# An antibody Fv against Hyphomonadaceae gluconokinase

This site on Hyphomonadaceae gluconokinase posed a problem of mixed chemistry: aromatic and aliphatic side chains lay among charged groups and exposed backbone. A binder had to cover the greasy surfaces without leaving polar atoms unpaired. All structures and binding effects described here were computed, not measured.

Target: MQPPIMIMGIMASGKSRIAEQIAARVGGVFIECDDWHPESNVAKMQAGIPLTDEDRWPWLDRLADEVGRAAENGPRVVFSCSALKRAYRDRLRARLPDLTTICLTLDAETAVQRSSGRSDHFMPTELVDSQLATLELPENEPRTMTVDATAEFEAVLEAAARALQALERSDSKRVVSG

Starting design: VH: QVQLQESGPGLVKPSETLSLTCTVSGGSVSDKNYQLGWIRQPPGKGLEWIGSILDNDITFYNPSLKSRVTISVDTSKNQFSLKMNSMTAADTAVYYCARLTRHMDSDLGMLTILWIEYWGQGTLVTVSS VL: QSALTQPPSVSGAPGQRVAISCTGSSATISEHTYVHWYQQLPRTAPKLLIYGNSNRPSGVPDRFSGSQSGTSASLVITGLQPEDEADYFCQSTDTKDLARVFGTGTKVTVL

The predicted pose of the binder on its target:
């Protein structure tokens, strides 16, 4: 079973588009994490109510279980998930111990600029700043690399692919102690 | 620019059903980034939420009105409607249609926000025999 | 009963600062909710003034500001102008029943 790949980052980082393209490059499948929310989470979000961490735990467990199931049945799995806190990433790793993670980094100004193109109003800077303040960068986390996502999409995609290759080379060079 | 205009009767008899229509211009009733809603204001009083609809299907009604209210969408006419059964004098109010704008980060639900960005002009509905 | 309480009225002379409180409960105003503000000029429809606690849409002067702390929100008007004489309503969503709730409304009078 090849390790699943998570593409993480704040909103407008391009994580879903990057995840879809990485899935295509590795001959794998893309899983949409939003499909695995319990109905109660969906109702809260549709009503404009942010989720709490207590709302997230059942969702993260279901997502990890589906990723594991899909990986057993065939091609490599790639999914996108904001996964901003270490606790969320650790929750996923409890069920997916070999999880490979690519973190897309983005600044508030670029995130706001990219979000403005979908309507006549702009994303409030305060909401983006809240995500950035919540983000715990995955320093010293296993099987994880960070990629600057401020560049053009194709450059970010290529950097993500190189980061994945580097992580896979590190796996092949892993020292086995006897 | 998005504009909303209410139409319907200004006078309704007690126990009858109110039927109001909101015509949307400068935008689509089918746009998934928005909800379509109704608010009312009794004369000289505050605002009361009636309800909203998302994706022509999912409704969010005021619990105290839920048994009497139906909101629906007519995509062919770019309109949405309010029906309210069993009207009484207490239902006399200015009725506003509205479009709610949302931003949603659905994988974490941290940036889930919904506000009333566009209001109609309002239409007075009087319930009187 | 209203879930969000506002003072019935506040007043100030032109150029002064006024503040309007909006008080809720942990179910209506918290770190897990957003407060929006609407201005209603006499005999007109309400219009959006502040959304997401503190964000001003295009066209709203920077003398209007919003904030949230604990179970309360506040709208502040600095440099009060005669055209600010209006009713002001806060609004949030109750996290227990997902219903939208408005504040009781505050009339601002410019002296």
């Amino acid at each position: 079973m090849q390790p699943p790949i998570m593409i993480m980052g704040i909103m407008a980082s391009g994580k879903s588009r990057i995840a879809e393209q990485i899935a295509a490059r590795v001959g794998g499948v893309f899983i949409e994490c939003d499909d695995w929310h319990p109905e109660s989470n969906v109702a809260k979000m549709q009503a404009g109510i942010p989720l709490t961490d207590e709302d997230r735990w059942p969702w993260l467990d279901r997502l990890a279980d589906e990723v594991g199931r899909a990986a057993e049945n065939g091609p490599r799995v790639v999914f996108s998930c904001s996964a901003l806190k270490r606790a969320y990433r650790d929750r996923l790793r409890a069920r997916l111990p070999d999880l490979t993670t690519i973190c897309l980094t983005l600044d508030a100004e670029t995130a706001v600029q990219r979000s403005s193109g979908r309507s006549d109003h702009f994303m409030p800077t305060e909401l983006v700043d809240s995500q950035l303040a919540t983000l715990e960068l995955p320093e010293n986390e296993p099987r994880t690399m960070t990629v600057d996502a401020t560049a053009e999409f194709e450059a970010v995609l290529e950097a993500a692919a190189r980061a994945l290759q580097a992580l896979e080379r590190s796996d092949s060079k892993r020292v086995v102690s006897g | 620019q998005v504009q909303l205009q209410e139409s319907g009767p200004g006078l309704v008899k007690p126990s009858e059903t109110l039927s109001l229509t909101c015509t949307v211009s400068g935008g689509s009733v089918s746009d998934k980034n928005y909800q379509l809603g109704w608010i009312r204001q009794p004369p000289g009083k505050g605002l009361e939420w009636i309800g909203s609809i998302l994706d022509n299907d999912i409704t969010f009604y005021n619990p105290s009105l839920k048994s009497r209210v139906t909101i629906s969408v007519d995509t062919s006419k770019n309109q949405f409607s309010l029906k309210m059964n069993s009207m009484t004098a207490a239902d006399t109010a200015v009725y506003y249609c509205a479009r709610l704008t949302r931003h949603m980060d659905s994988d974490l639900g941290m940036l889930t926000i919904l506000w009333i960005e566009y209001w109609g002009q309002g239409t007075l509905v009087t319930v009187s025999s | 009963q209203s879930a969000l309480t506002q003072p019935p009225s506040v007043s100030g002379a032109p150029g002064q600062r006024v503040a309007i409180s909006c008080t809720g409960s942990s179910a209506t105003i918290s770190e897990h909710t957003y407060v929006h503000w609407y201005q209603q000029l006499p005999r007109t429809a309400p219009k959006l003034l502040i959304y997401g606690n503190s964000n001003r849409p295009s066209g709203v002067p920077d003398r209007f500001s919003g904030s949230q702390s604990g179970t309360s929100a506040s709208l502040v008007i600095t440099g009060l102008q005669p055209e600010d004489e209006a009713d002001y309503f806060c609004q949030s969503t109750d996290t227990k029943d997902l219903a939208r709730v408005f504040g009781t409304g505050t009339k601002v009078t410019v002296l």

Numbering runs sequentially along each chain, without an antibody numbering scheme. Binder residues are marked heavy or light, and unmarked residues belong to the target. Each candidate was built on, and compared with, the working design, meaning the best so far.

## Candidate 1: heavy D105T + heavy I113R + light Y51N + light T95D

This combination was predicted to bind far worse and was dropped. In CDR-H3, heavy D105 had hydrogen-bonded to Q131, and heavy I113 had grazed G48 and L127. Framework residue light Y51 had rested against P124, and light T95 in CDR-L3 against I49. New charges beside nonpolar surfaces may have hurt, but no reliable complex emerged to show this.

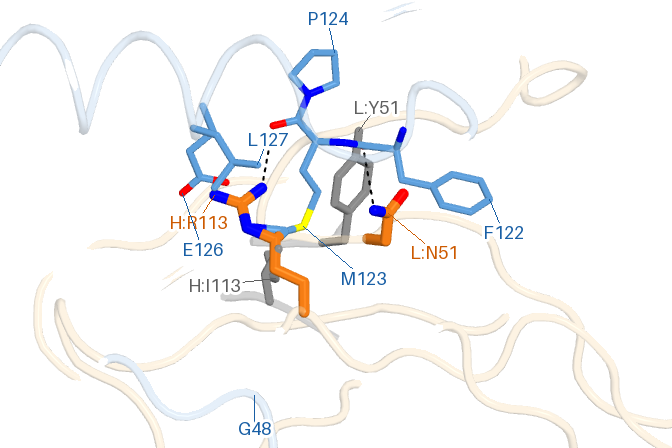
Heavy I113R and light Y51N near G48, P124 and L127, with old side chains gray, new ones orange and target residues blue. Dashes in these pictures mark polar contacts in a single prediction; the description keeps to bonds found in a majority of the models.

## Candidate 2: light N55K

Predicted affinity was far lower with light N55K, which was discarded. The CDR-L2 asparagine had touched P124 and hydrogen-bonded to E126. Lysine might seem a natural partner for glutamate, yet the binder could no longer be placed reliably, and the contacts left this unexplained.

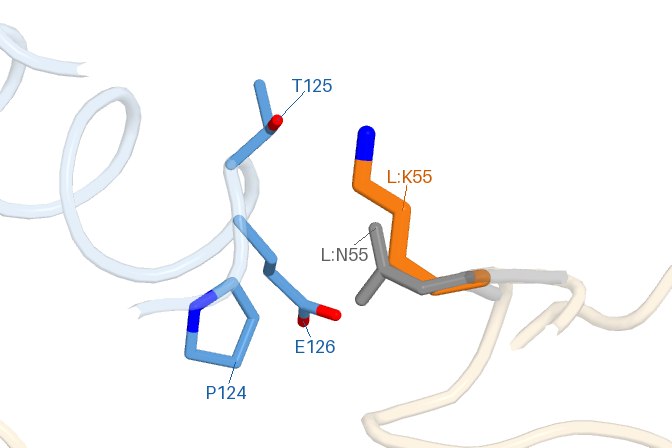
Light N55K with target P124, T125 and E126.

## Candidate 3: heavy G109Y + heavy E117R

This CDR-H3 pair was predicted to bind far worse and was set aside. Heavy G109 had made a backbone-to-backbone hydrogen bond with L51, while heavy E117 had no consistent partner. Tyrosine may have crowded that close approach, but with an uncertain pose, the charge reversal could not be excluded as the cause.

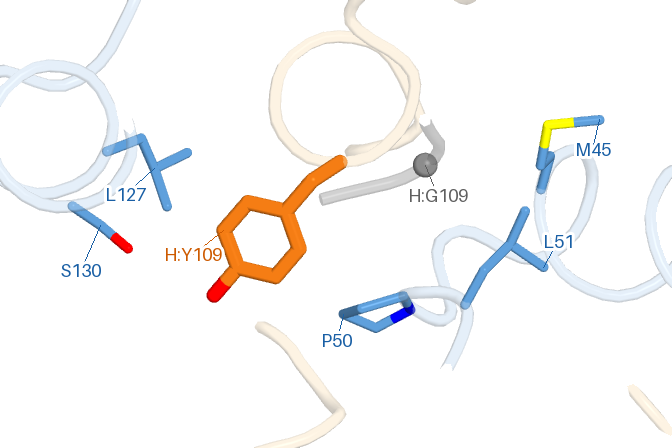
Heavy G109Y with target M45, P50 and L51.

## Candidate 4: heavy S106G + heavy L111Q + light T95K + light L98D

These mutations gave far lower predicted affinity and were rejected. In CDR-H3, heavy S106 had skimmed D34, and heavy L111 had met M11, L127 and Q131. In CDR-L3, light T95 had touched I49, and light L98 had covered A43, K44 and A47. Polar replacements plausibly suited these largely nonpolar contacts poorly, although no dependable pose was obtained.

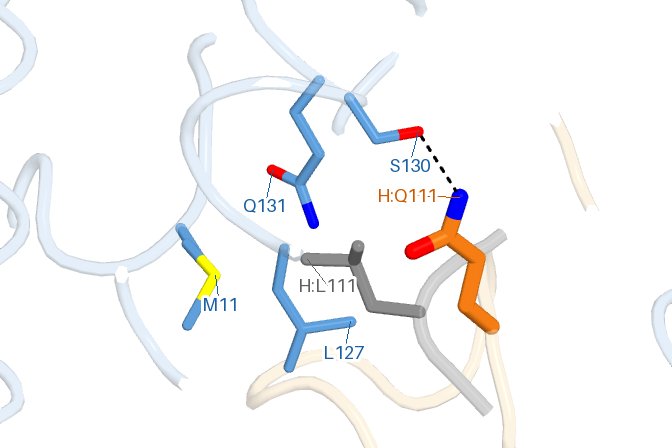
Heavy L111Q with target M11, L127 and Q131.

## Candidate 5: heavy L108M

Heavy L108M was predicted to bind better and entered the working design. This CDR-H3 position kept its backbone hydrogen bond to R56 and its contacts with W59, S82 and Y88, but lost L84. Flexible methionine may have settled more easily among the aromatic rings, though no new contact explained the gain.

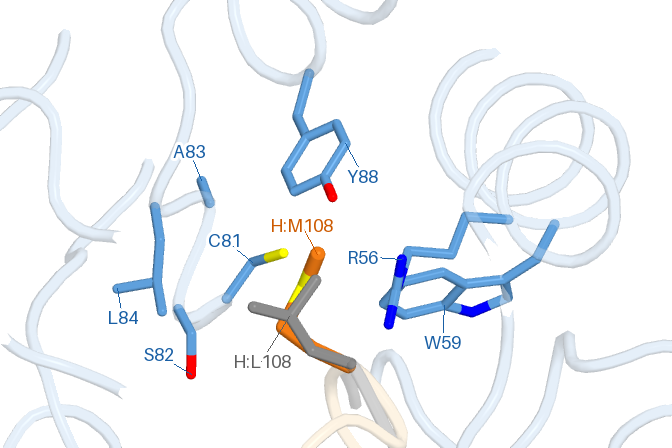
Heavy L108M with target R56, W59, L84 and Y88.

## Candidate 6: heavy L114F + light D94G

Predicted affinity fell sharply, and neither mutation was kept. Heavy L114 in CDR-H3 had leaned on A47, and light D94 in CDR-L3 had brushed I49. The ring may have been too bulky, or glycine may have loosened its loop; the modelled complex was too uncertain to say.

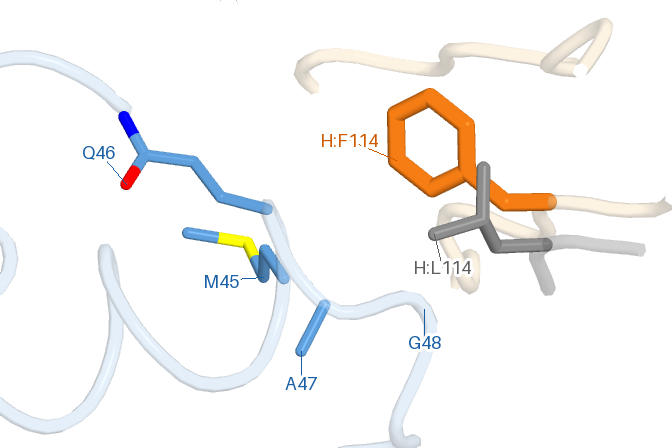
Heavy L114F with target Q46, A47 and G48.

## Candidate 7: heavy L54A + heavy H103I + light T95I + light R100K

With these mutations predicted affinity was higher, and all were carried forward. In CDR-H3, heavy I103 met F122, where histidine had met L127. Shortening heavy L54 in CDR-H2 reduced its contact with Q46, which gained hydrogen bonds from heavy Q35 and heavy R102, perhaps through the room created. In CDR-L3, light I95 offered I49 a more hydrophobic partner, and light K100 only grazed A47. Light H32 lost contact with T52. No single mutation could be credited.

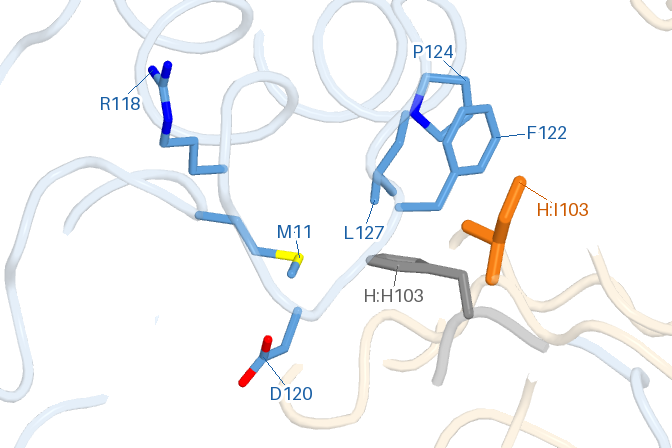
Heavy H103I with target F122, P124 and L127.

## Candidate 8: heavy G109E + heavy L111Y

This CDR-H3 pair was predicted to bind worse and was not retained. Heavy E109 gave up the backbone bond to L51, instead touching W59 and hydrogen-bonding to S82. Heavy Y111 kept L127, added P50 and Q131, and hydrogen-bonded to S130. Meanwhile, heavy D107 lost contacts with S82, and heavy M108 lost its bond to R56. The loop had apparently shifted, trading away more than it gained.

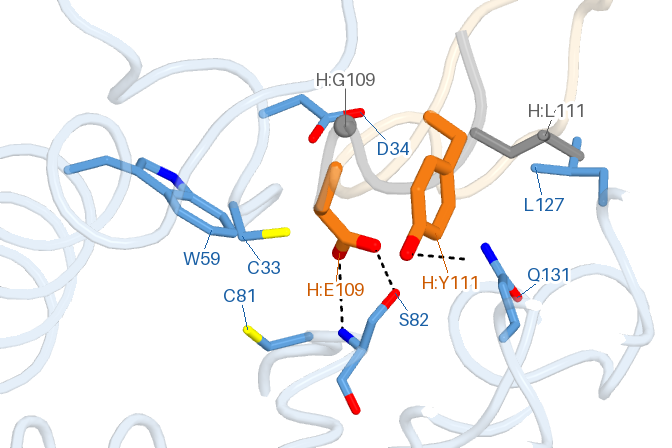
Heavy G109E and heavy L111Y near W59, S82 and L127, with the old binder laid onto the new pose.

## Candidate 9: heavy G109A

Heavy G109A raised predicted affinity and joined the working design. Alanine preserved the backbone bond to L51 while adding contact with M45 and L51. Its methyl probably filled a small hydrophobic gap without displacing the loop. Nearby, heavy R102 switched its hydrogen bond from Q46 to the M45 backbone, heavy I103 reached L127, and the heavy D105 backbone bonded to Q131, although heavy D107 left C81.

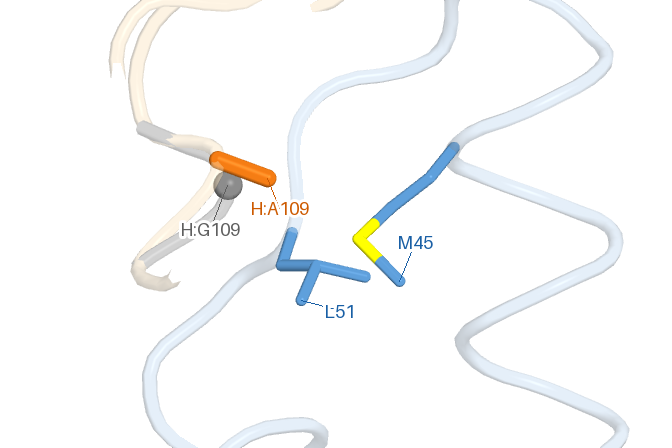
Heavy G109A with target M45 and L51.

## Candidate 10: heavy M108L + heavy T112V

Together these CDR-H3 mutations were predicted to bind better, and both were adopted. The restored leucine exchanged A83 for L84 and kept the other contacts. Heavy V112 added I49 and P50 to threonine's M45 and G48, while light L98 lost K44. Replacing a hydroxyl with a methyl plausibly suited this nonpolar stretch. Methionine had earlier outperformed leucine, making valine the likelier contributor, but it was never tested alone.

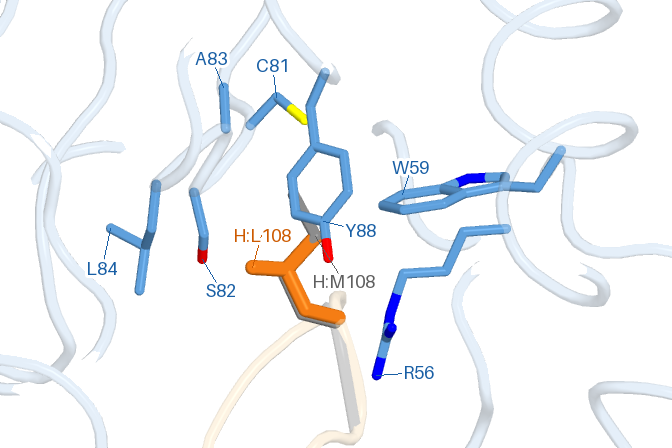
Heavy M108L with target W59, A83, L84 and Y88.

## Candidate 11: heavy I58R + heavy D105E + heavy A109G + heavy L114Y

Predicted affinity was lower, so the working design stood. Heavy R58 in CDR-H2 replaced glancing contacts with a salt bridge to E39 and a hydrogen bond to Q46. In CDR-H3, heavy E105 left Q131 for M11 and S82, heavy Y114 moved from A47 to Q46 and G48, and heavy G109 gave up alanine's hydrophobic contacts. Heavy Q35 lost a bond to Q46, and heavy R102 its bond to M45. The new polar contacts, including others from heavy N56 and heavy S106, apparently did not compensate.

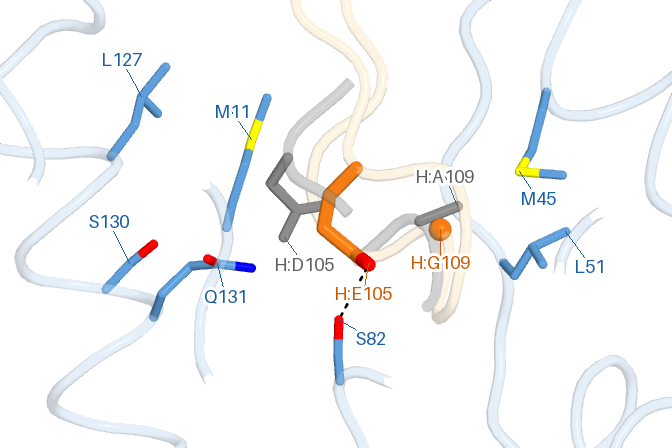
Heavy A109G and heavy D105E with target M45, L51, S82 and Q131.

## Candidate 12: heavy F60Q + heavy I103Y + heavy L114Q + light T93L

This set was predicted to bind worse and was abandoned. The glutamines, in CDR-H2 and CDR-H3, exchanged some nonpolar contact around Q46 and A47 for hydrogen bonds to the backbone of A43 and Q46. Heavy Y103 added M11, and light L93 in CDR-L3 added A47 and G48, but heavy V112 lost M45 and heavy R102 lost Q46. Hydrophobic cover of this helix may have been worth more than bonds that compete with water.

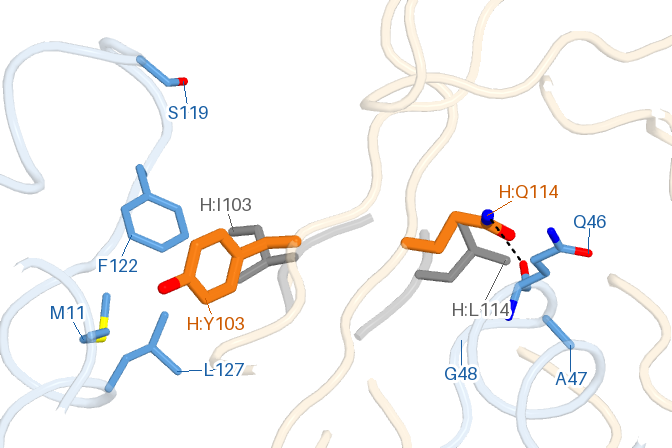
Heavy I103Y and heavy L114Q with target Q46, A47, F122 and L127.

## Candidate 13: heavy M104I + heavy D107F

Far lower predicted affinity ruled out this CDR-H3 pair. Heavy I104 still touched M45, as methionine had. Heavy F107 touched D34 and kept the backbone bond to H37, but lost aspartate's contacts with C33 and W59 and its hydrogen bonds to S82. Light Y51 also left H121. Losing the S82 bonds probably outweighed removing a like charge beside D34, though neither mutation was isolated.

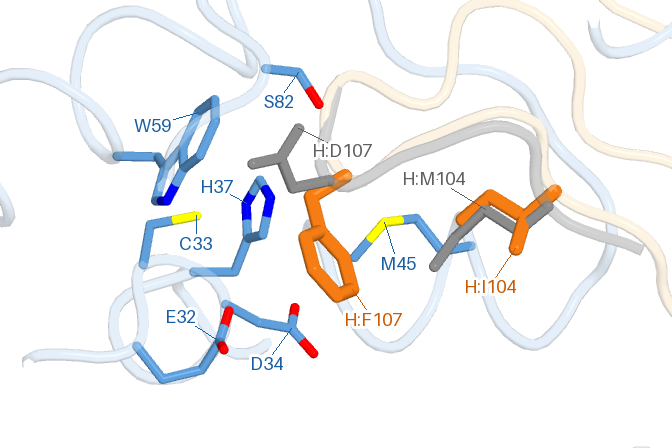
Heavy D107F and heavy M104I with target D34, H37, M45 and S82.

## Candidate 14: light K100R

Light K100R left predicted affinity about the same and was not adopted. Arginine skimmed Q46 and A47, where lysine had skimmed only A47; heavy R102 lost Q46 and light Y51 lost H121. This peripheral CDR-L3 position seemed to accept either cation, suggesting it had contributed little to candidate 7.

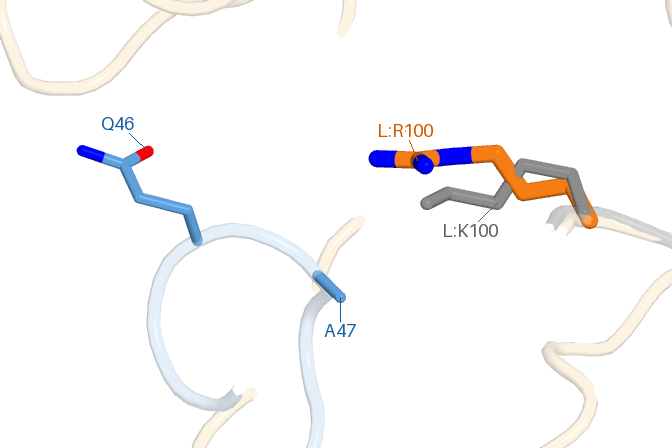
Light K100R with target Q46 and A47.

## Candidate 15: heavy L111I

Heavy L111I was predicted to bind about equally well, and leucine stayed. Both isomers rested against L127, which apparently tolerated either branching pattern. Elsewhere in CDR-H3, heavy S106 gained a hydrogen bond to Q131 and heavy R102 lost contact with Q46.

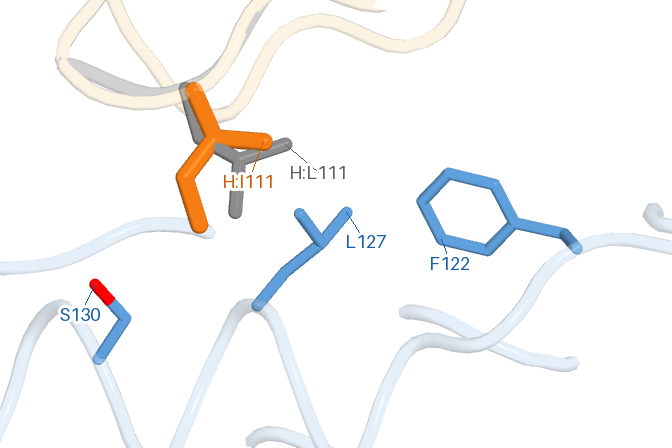
Heavy L111I with target F122, L127 and S130.

## The final design

Candidate 10 was the best overall, with a confidently modelled interface and far higher predicted affinity than the start. It carried heavy L54A + heavy H103I + heavy G109A + heavy T112V + light T95I + light R100K.

Final design: VH: QVQLQESGPGLVKPSETLSLTCTVSGGSVSDKNYQLGWIRQPPGKGLEWIGSIADNDITFYNPSLKSRVTISVDTSKNQFSLKMNSMTAADTAVYYCARLTRIMDSDLAMLVILWIEYWGQGTLVTVSS VL: QSALTQPPSVSGAPGQRVAISCTGSSATISEHTYVHWYQQLPRTAPKLLIYGNSNRPSGVPDRFSGSQSGTSASLVITGLQPEDEADYFCQSTDIKDLAKVFGTGTKVTVL

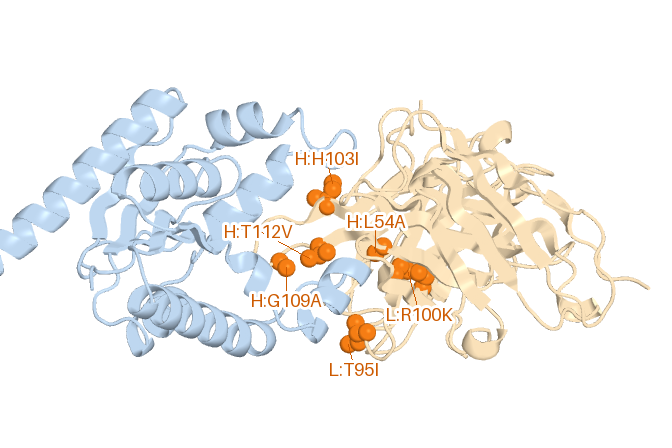
The final complex, with the target pale blue, the binder pale orange and side chains that differ from the start as orange spheres.

## What the predictions favored

CDR-H3 carried most of the interface. The predictions favored heavy D107 hydrogen-bonding to S82, leucine or methionine at heavy 108 against W59 and Y88, and alanine at heavy 109 beside M45 and L51. Backbone bonds to H37, R56 and L51 anchored this stretch.

Around it, the preferred designs placed aliphatic side chains on nonpolar surfaces: heavy I103 on F122 and L127, leucine or isoleucine at heavy 111 on L127, and heavy V112 and light I95 on I49. Heavy F60, heavy L114 and light L98 covered A47, while heavy Q35 and heavy R102 supplied hydrogen bonds to Q46 and M45. Several of these preferences rested only on grouped mutations.

The predictions disfavored lysine at light 55, along with combinations that put large residues at heavy 109, removed heavy D107, or made the hydrophobic contacts polar. Extra hydrogen bonds or a salt bridge did not raise predicted affinity when established contacts were lost in exchange.